The target is acylphosphatase from Hydrogenothermaceae: MQLHIIFAGRVQGVGFRKFVKKVANQMNVRGFVRNLPDGTVEVLAEADEETLKNFFQAIENGPPLASVNGIRYEFLEKEGGFDEFKIEY

The starting antibody Fv, with heavy (HC) and light (LC) chains each numbered sequentially: VH: QVQLVQSGAEVKKPGASVKVSCKAFGYTSKHNFIHWVRQAPGQGLEWVGWISPFFDRTNYAQKFQGRVTMTRDTSISTAYMELSRLRSDDTAVYYCARHEGIFRGLDIWGQGTMVTVSS VL: DIQMTQSPSSVSASVGDRVTIACRASESITSYLNWYQQRPGKAPQLLIYAASNLESGVPSRFSGSGSGTDFTLTINSLQPEDFATYYCQQSYSNAPTFGGGTKLEIK

In silico complex, binder last:
Amino acid sequence: MQLHIIFAGRVQGVGFRKFVKKVANQMNVRGFVRNLPDGTVEVLAEADEETLKNFFQAIENGPPLASVNGIRYEFLEKEGGFDEFKIEY
Amino acid sequence: QVQLVQSGAEVKKPGASVKVSCKAFGYTSKHNFIHWVRQAPGQGLEWVGWISPFFDRTNYAQKFQGRVTMTRDTSISTAYMELSRLRSDDTAVYYCARHEGIFRGLDIWGQGTMVTVSS
Amino acid sequence: DIQMTQSPSSVSASVGDRVTIACRASESITSYLNWYQQRPGKAPQLLIYAASNLESGVPSRFSGSGSGTDFTLTINSLQPEDFATYYCQQSYSNAPTFGGGTKLEIK
């Protein structure tokens, strides 16, 4: 199962991607995180449903320097070919 | 066929409450946002709030804060909106709609439920 | 809340005409803007998502453009079934808001 997330607010340049990757590795979540040109951060996470809900809860406020003003998220009933969690540039 | 089916029309007096149901068919609804949107007669669309698949978190438009409660029962694929302390200006058609895909809008809408508040 | 302003509030046009509807956000919403069509007595239907992507089954005479604060819905070669009310909606924030609507009437 996949969880697709967009974080809006003061979310770039605050260590957000490194924070998300650290949490993903701790929880064995696969996928990626990246900055988007519009100033948002995109996360695509792959794990079982319970893990994905806990992963979201762990990252939803971002790192200490972030200010999350909006979050959009969606569960996807599909399996991607992700072997690891990466920061994508 | 994917669809959302809402409960029937309601007539209420001022000060009462109404609870509208929205049942999903043809897909697994537990992973979708369900939005509620209302439309007063002859007026535009007004977003009321949503319920999230993440721990049933809700977000309500400020004008409805304290009067609206959104819930769901995933075992029967049904979302609910309850609006309390009804006023005549709450008379509207109330729609449920699902959110699928971060970049996609409300792609499936219920048929609407007319709620009439009159003395 | 992000306010969405549509213009014009109504437009009269003939079958075969090209019609353009504008939507402006009170602050940047990047490209997170959706367009809906509502025929009289019916629920709204999604036409366009993320500013420019046609929803499945929407005729190619509909197109959307814009980013930031200014967005446009265009209908080429207007058909009888296109006489409806059109709404924009931002989906950038946690409180997604609608524009006031544009009623498209037959001339």

All structures and binding outcomes described here come from a predictive model, not from measurement.

## Design 1: HC H31L

In the starting parent, HC H31 of CDR-H1 rests against target M1, E49 and F75 and hydrogen-bonds to E49. The swap to leucine is disfavored by the calculation. No reliable pose emerges, but leucine's inability to hydrogen-bond with the carboxylate is a plausible cause.

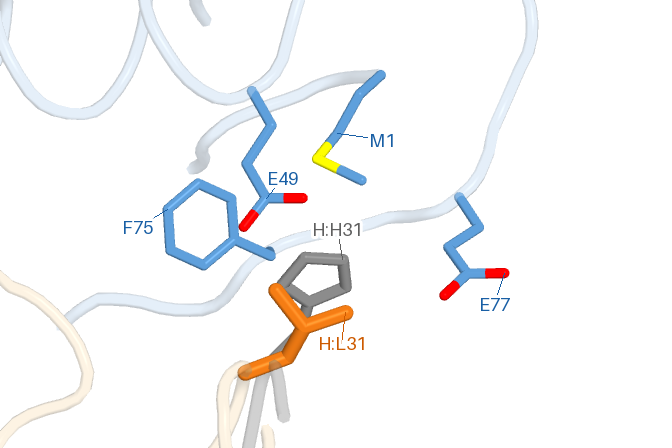
HC H31L near target M1, E49 and F75, with the old side chain gray, the new one orange and target residues blue. The close-ups each come from a single predicted structure, whose polar contacts are dashed; the description keeps to bonds found in a majority of the models.

## Design 2: HC I102D

Aspartate replaces HC I102 of CDR-H3, which contacts target H4, I5, I6, R72 and Y73 and makes a backbone hydrogen bond to R72. The calculation strongly disfavors this design and cannot place it with confidence. Burying a charge against these strands is probably costly, even with an arginine nearby.

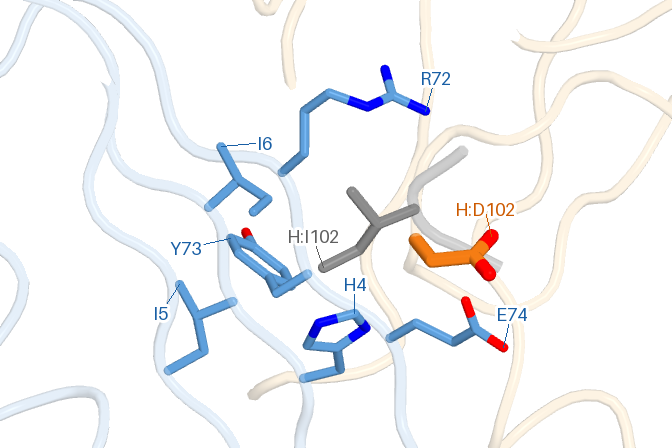
HC I102D overlaid on the parent's pose, with target H4, I6, R72 and Y73.

## Design 3: HC R57N

HC R57 of CDR-H2, salt-bridged to target E60, becomes asparagine. The swap is disfavored, and its pose is uncertain. A short, neutral amide likely gives up the ion pair while offering little packing in return.

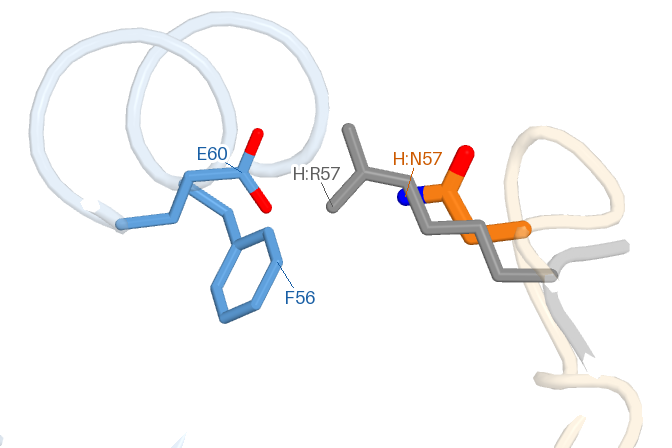
HC R57N beside target F56 and E60.

## Design 4: HC I102Q

Glutamine takes the place of HC I102 against target H4 to I6, R72 and Y73. The calculation disfavors it, though less severely than aspartate. Its contacts are unresolved; a long, flexible polar chain may fit here less well than a compact, branched one.

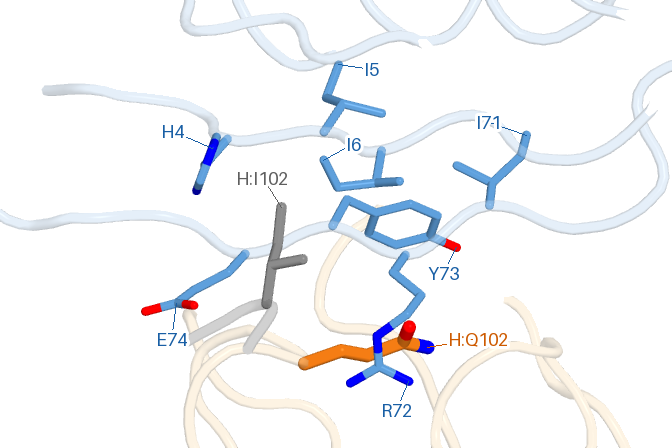
HC I102Q overlaid on the parent's pose, with target H4, I6, R72 and Y73.

## Design 5: LC N94S

LC N94 of CDR-L3 hydrogen-bonds to the backbone of target I71. Shortening it to serine is disfavored and yields no dependable pose. Serine can also hydrogen-bond, but may lack the amide's reach.

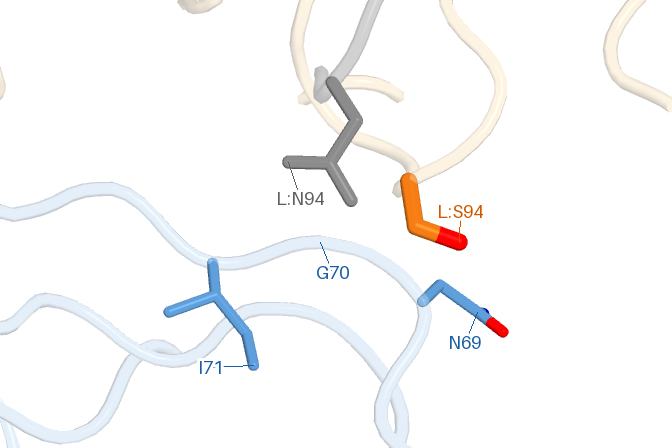
LC N94S with target N69, G70 and I71.

## Design 6: HC F103L

HC F103 of CDR-H3, which only grazes target I6, becomes leucine. The calculation is essentially indifferent, and the parent stays. Leucine brushes target R72 instead, suggesting that neither side chain contributes much in this pose.

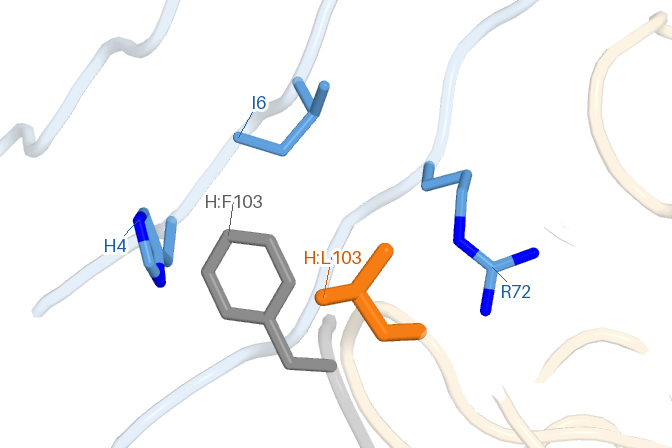
HC F103L near target H4, I6 and R72.

## Design 7: HC K30D and LC Y32D

Aspartates replace HC K30 of CDR-H1, salt-bridged to target E49, and LC Y32 of CDR-L1, in faint contact with target I6, D38 and T40. The pair is disfavored, with no trustworthy pose. Repulsion from target E49 and D38 is plausible, but the two effects cannot be separated.

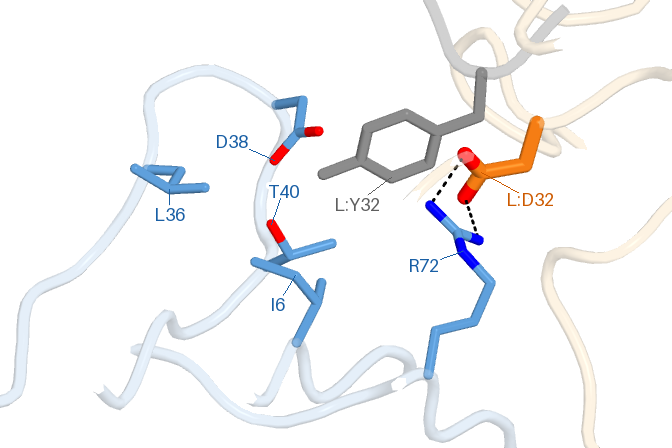
LC Y32D with target I6, D38, T40 and R72.

## Design 8: HC G101I

Isoleucine is introduced at HC G101, a CDR-H3 residue that skims target R72 and E74. This design is heavily disfavored. Its placement is unclear, but a branched side chain may crowd the target strand or prevent a loop conformation that glycine allows.

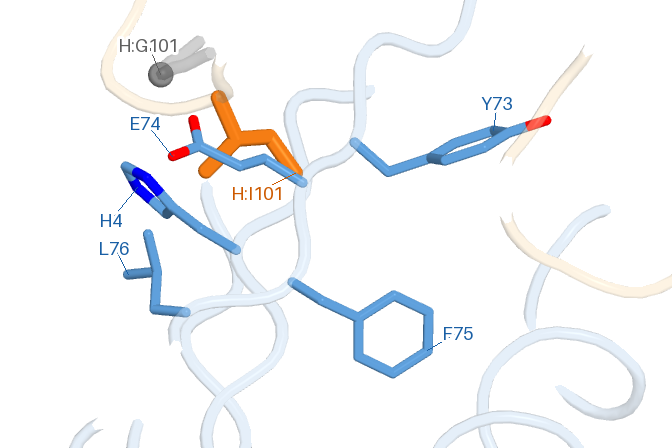
HC G101I overlaid on the parent's pose, with target H4, Y73, E74 and F75.

## Design 9: LC T30S

LC T30 of CDR-L1, lying against target D38, changes to serine. The calculation shows no real preference, so threonine is retained. Serine hydrogen-bonds to the same aspartate, perhaps offsetting the loss of the methyl group's packing.

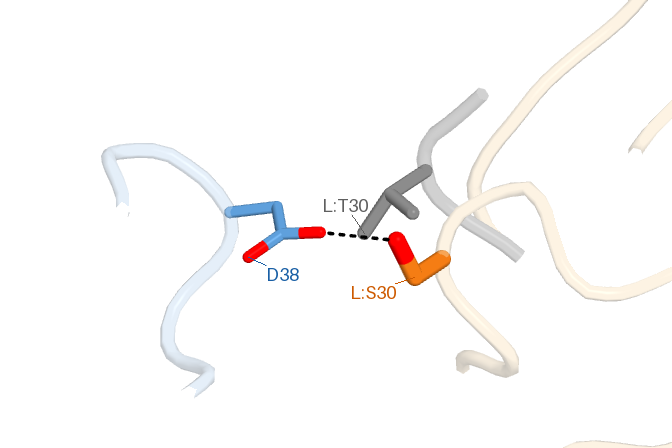
LC T30S beside target D38.

## Design 10: HC H99W

HC H99 of CDR-H3 makes marginal contact with target R72 and Y73. Tryptophan here is strongly disfavored, leaving no reliable pose. The larger ring may overfill the base of the loop and displace its neighbors.

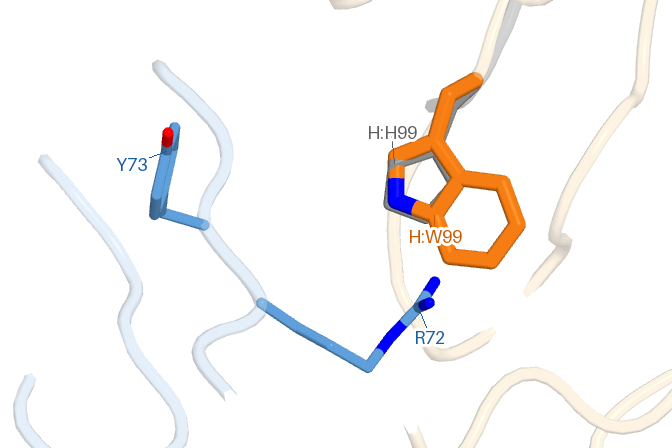
HC H99W overlaid on the parent's pose, with target R72 and Y73.

## Design 11: HC F33T

Threonine replaces HC F33 of CDR-H1, whose ring lies against target Y73. The swap is favored by the calculation, and this design becomes the parent.

The pose shifts, and HC T33 forms hydrogen bonds, including a backbone one, with target E74. HC P53 gains a backbone hydrogen bond to target Y73. HC F54 trades target L3 and F56 for E49, HC F55 picks up target F56, and HC H31 stops packing against target E49. A smaller, polar residue probably lets the loops approach the strand closely enough to hydrogen-bond.

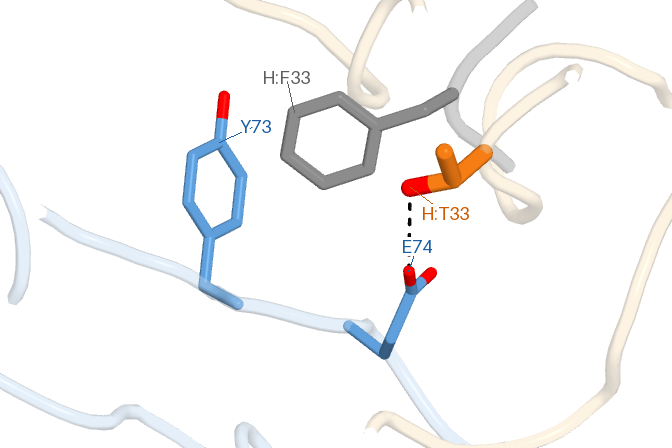
HC F33T with target Y73 and E74.

## Design 12: LC N94I

LC N94, now resting against target R72, becomes isoleucine. The calculation disfavors this by a wide margin and gives no credible pose. Together with the serine result, this suggests that asparagine's shape and polarity both matter, although its packing contact in this parent does not explain so large an effect.

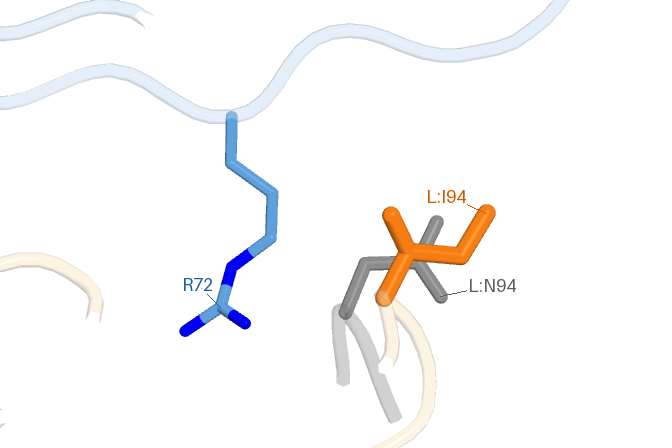
LC N94I beside target R72.

## Design 13: HC R57H

Histidine replaces HC R57, which in this parent contacts target F56 and Y73 as well as pairing with E60. The design is neither favored nor disfavored and is not carried forward. Histidine keeps both aromatic contacts, while the salt bridge and a hydrogen bond from HC S52 to target Y73 disappear. Ring packing may compensate in a way asparagine cannot, though those swaps have different parents.

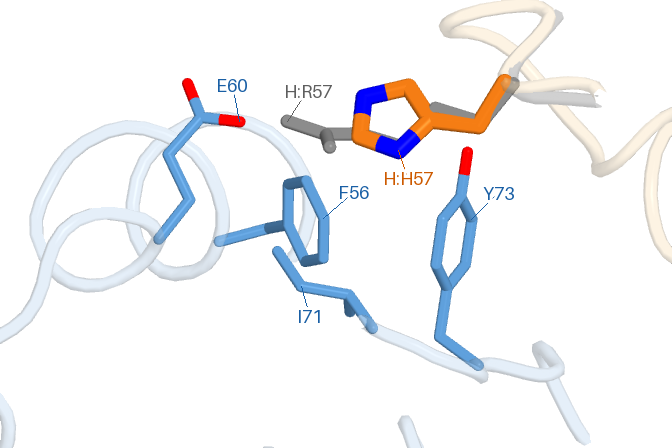
HC R57H among target F56, E60 and Y73.

## Design 14: HC E100K and HC I102T

Two CDR-H3 residues change together. HC E100, just touching target L76, becomes lysine, while HC I102, spanning target H4 to I6 and R72 to E74, becomes threonine. The calculation favors the pair, and both enter the parent.

In the shifted pose, HC K100 has no persistent target partner. HC T102 hydrogen-bonds to target H4, contacts H4, I6, R72 and Y73, and keeps the backbone bond to R72. HC T33 exchanges its bonds with target E74 for hydrogen bonding to Y73. HC H31 loses a hydrogen bond to target E77 but regains packing with E49, and HC F54 returns to target L3. Unlike aspartate or glutamine, threonine retains isoleucine's branching near the backbone, which may preserve the fit while adding a hydroxyl. The charge reversal could also contribute, so neither swap alone can be credited.

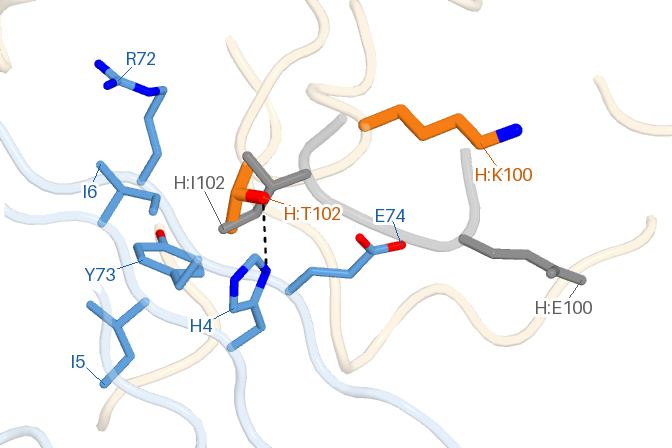
HC I102T and HC E100K with target H4, I6, R72 and Y73.

## Design 15: HC F103Y

HC F103, now packed against target H4 and I6, gains a hydroxyl as tyrosine. This design is favored and becomes the parent. HC Y103 contacts target I6 with no new hydrogen bond, so the contacts leave the gain unexplained. A more polar ring may simply suit a partly exposed position.

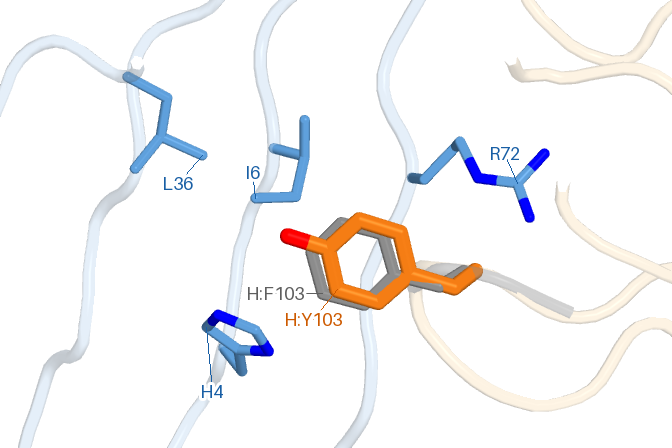
HC F103Y near target H4, I6, L36 and R72.

## Design 16: HC H31L and HC H99E

Leucine replaces HC H31, which contacts target M1, E49 and F75 and hydrogen-bonds to E49. Glutamate replaces HC H99, which lightly touches target R72. The combination is disfavored by the calculation, and the parent stands.

HC L31 keeps the packing without the hydrogen bond, and HC E99 grazes target Y73. HC T102 loses its bonds to target H4 and R72, and HC Y103 leaves target I6. Design 1 suggests that leucine bears some of the cost, while glutamate may unsettle CDR-H3.

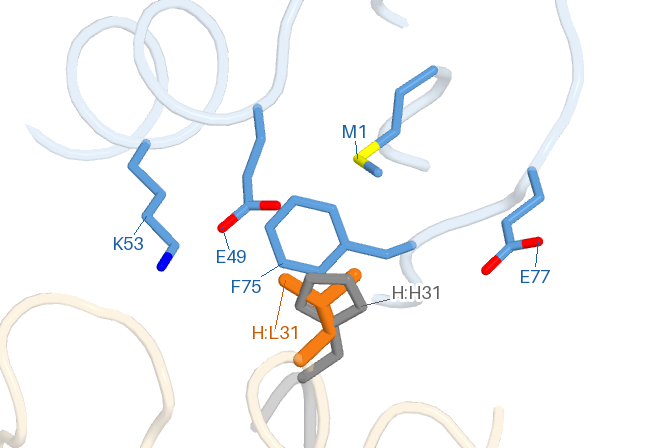
HC H31L with target M1, E49, K53 and F75.

## What the predictions favor

The best design carries HC F33T, E100K, I102T and F103Y. It is strongly favored over the start and has a confidently predicted interface.

Its sequence is: VH: QVQLVQSGAEVKKPGASVKVSCKAFGYTSKHNTIHWVRQAPGQGLEWVGWISPFFDRTNYAQKFQGRVTMTRDTSISTAYMELSRLRSDDTAVYYCARHKGTYRGLDIWGQGTMVTVSS VL: DIQMTQSPSSVSASVGDRVTIACRASESITSYLNWYQQRPGKAPQLLIYAASNLESGVPSRFSGSGSGTDFTLTINSLQPEDFATYYCQQSYSNAPTFGGGTKLEIK

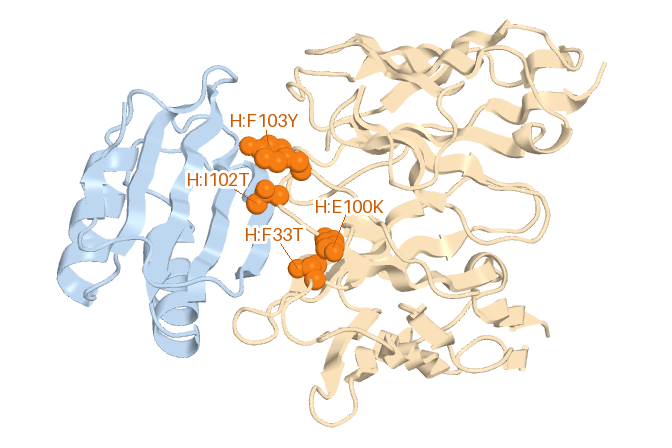
The final complex, with the target pale blue, the binder pale orange and side chains that differ from the start as orange spheres.

The predictions favor compact, hydrogen-bonding residues against the target's strands. Threonines at HC 33 and HC 102 together engage target H4, I6, R72 and Y73, with tyrosine preferred at HC 103. LC S91 and Y92 add hydrogen bonds to target R72 and G9, respectively, and asparagine at LC 94 bonds to the backbone of target N69 and I71.

Toward the target's helix, the favored design places HC K30 and H31 as charged and polar partners for target E49. The aromatic HC F54 and F55, neither of them varied, cover a patch that includes target L3, K53, F56, Q57 and Y73. HC R57 pairs with target E60, although histidine is tolerated there, as is serine at LC 30.

The predictions argue against bulky residues at HC 99 and 101, aspartate or glutamine at HC 102, leucine at HC 31, asparagine at HC 57, serine or isoleucine at LC 94, and paired aspartates at HC 30 and LC 32, near the target's own acidic residues.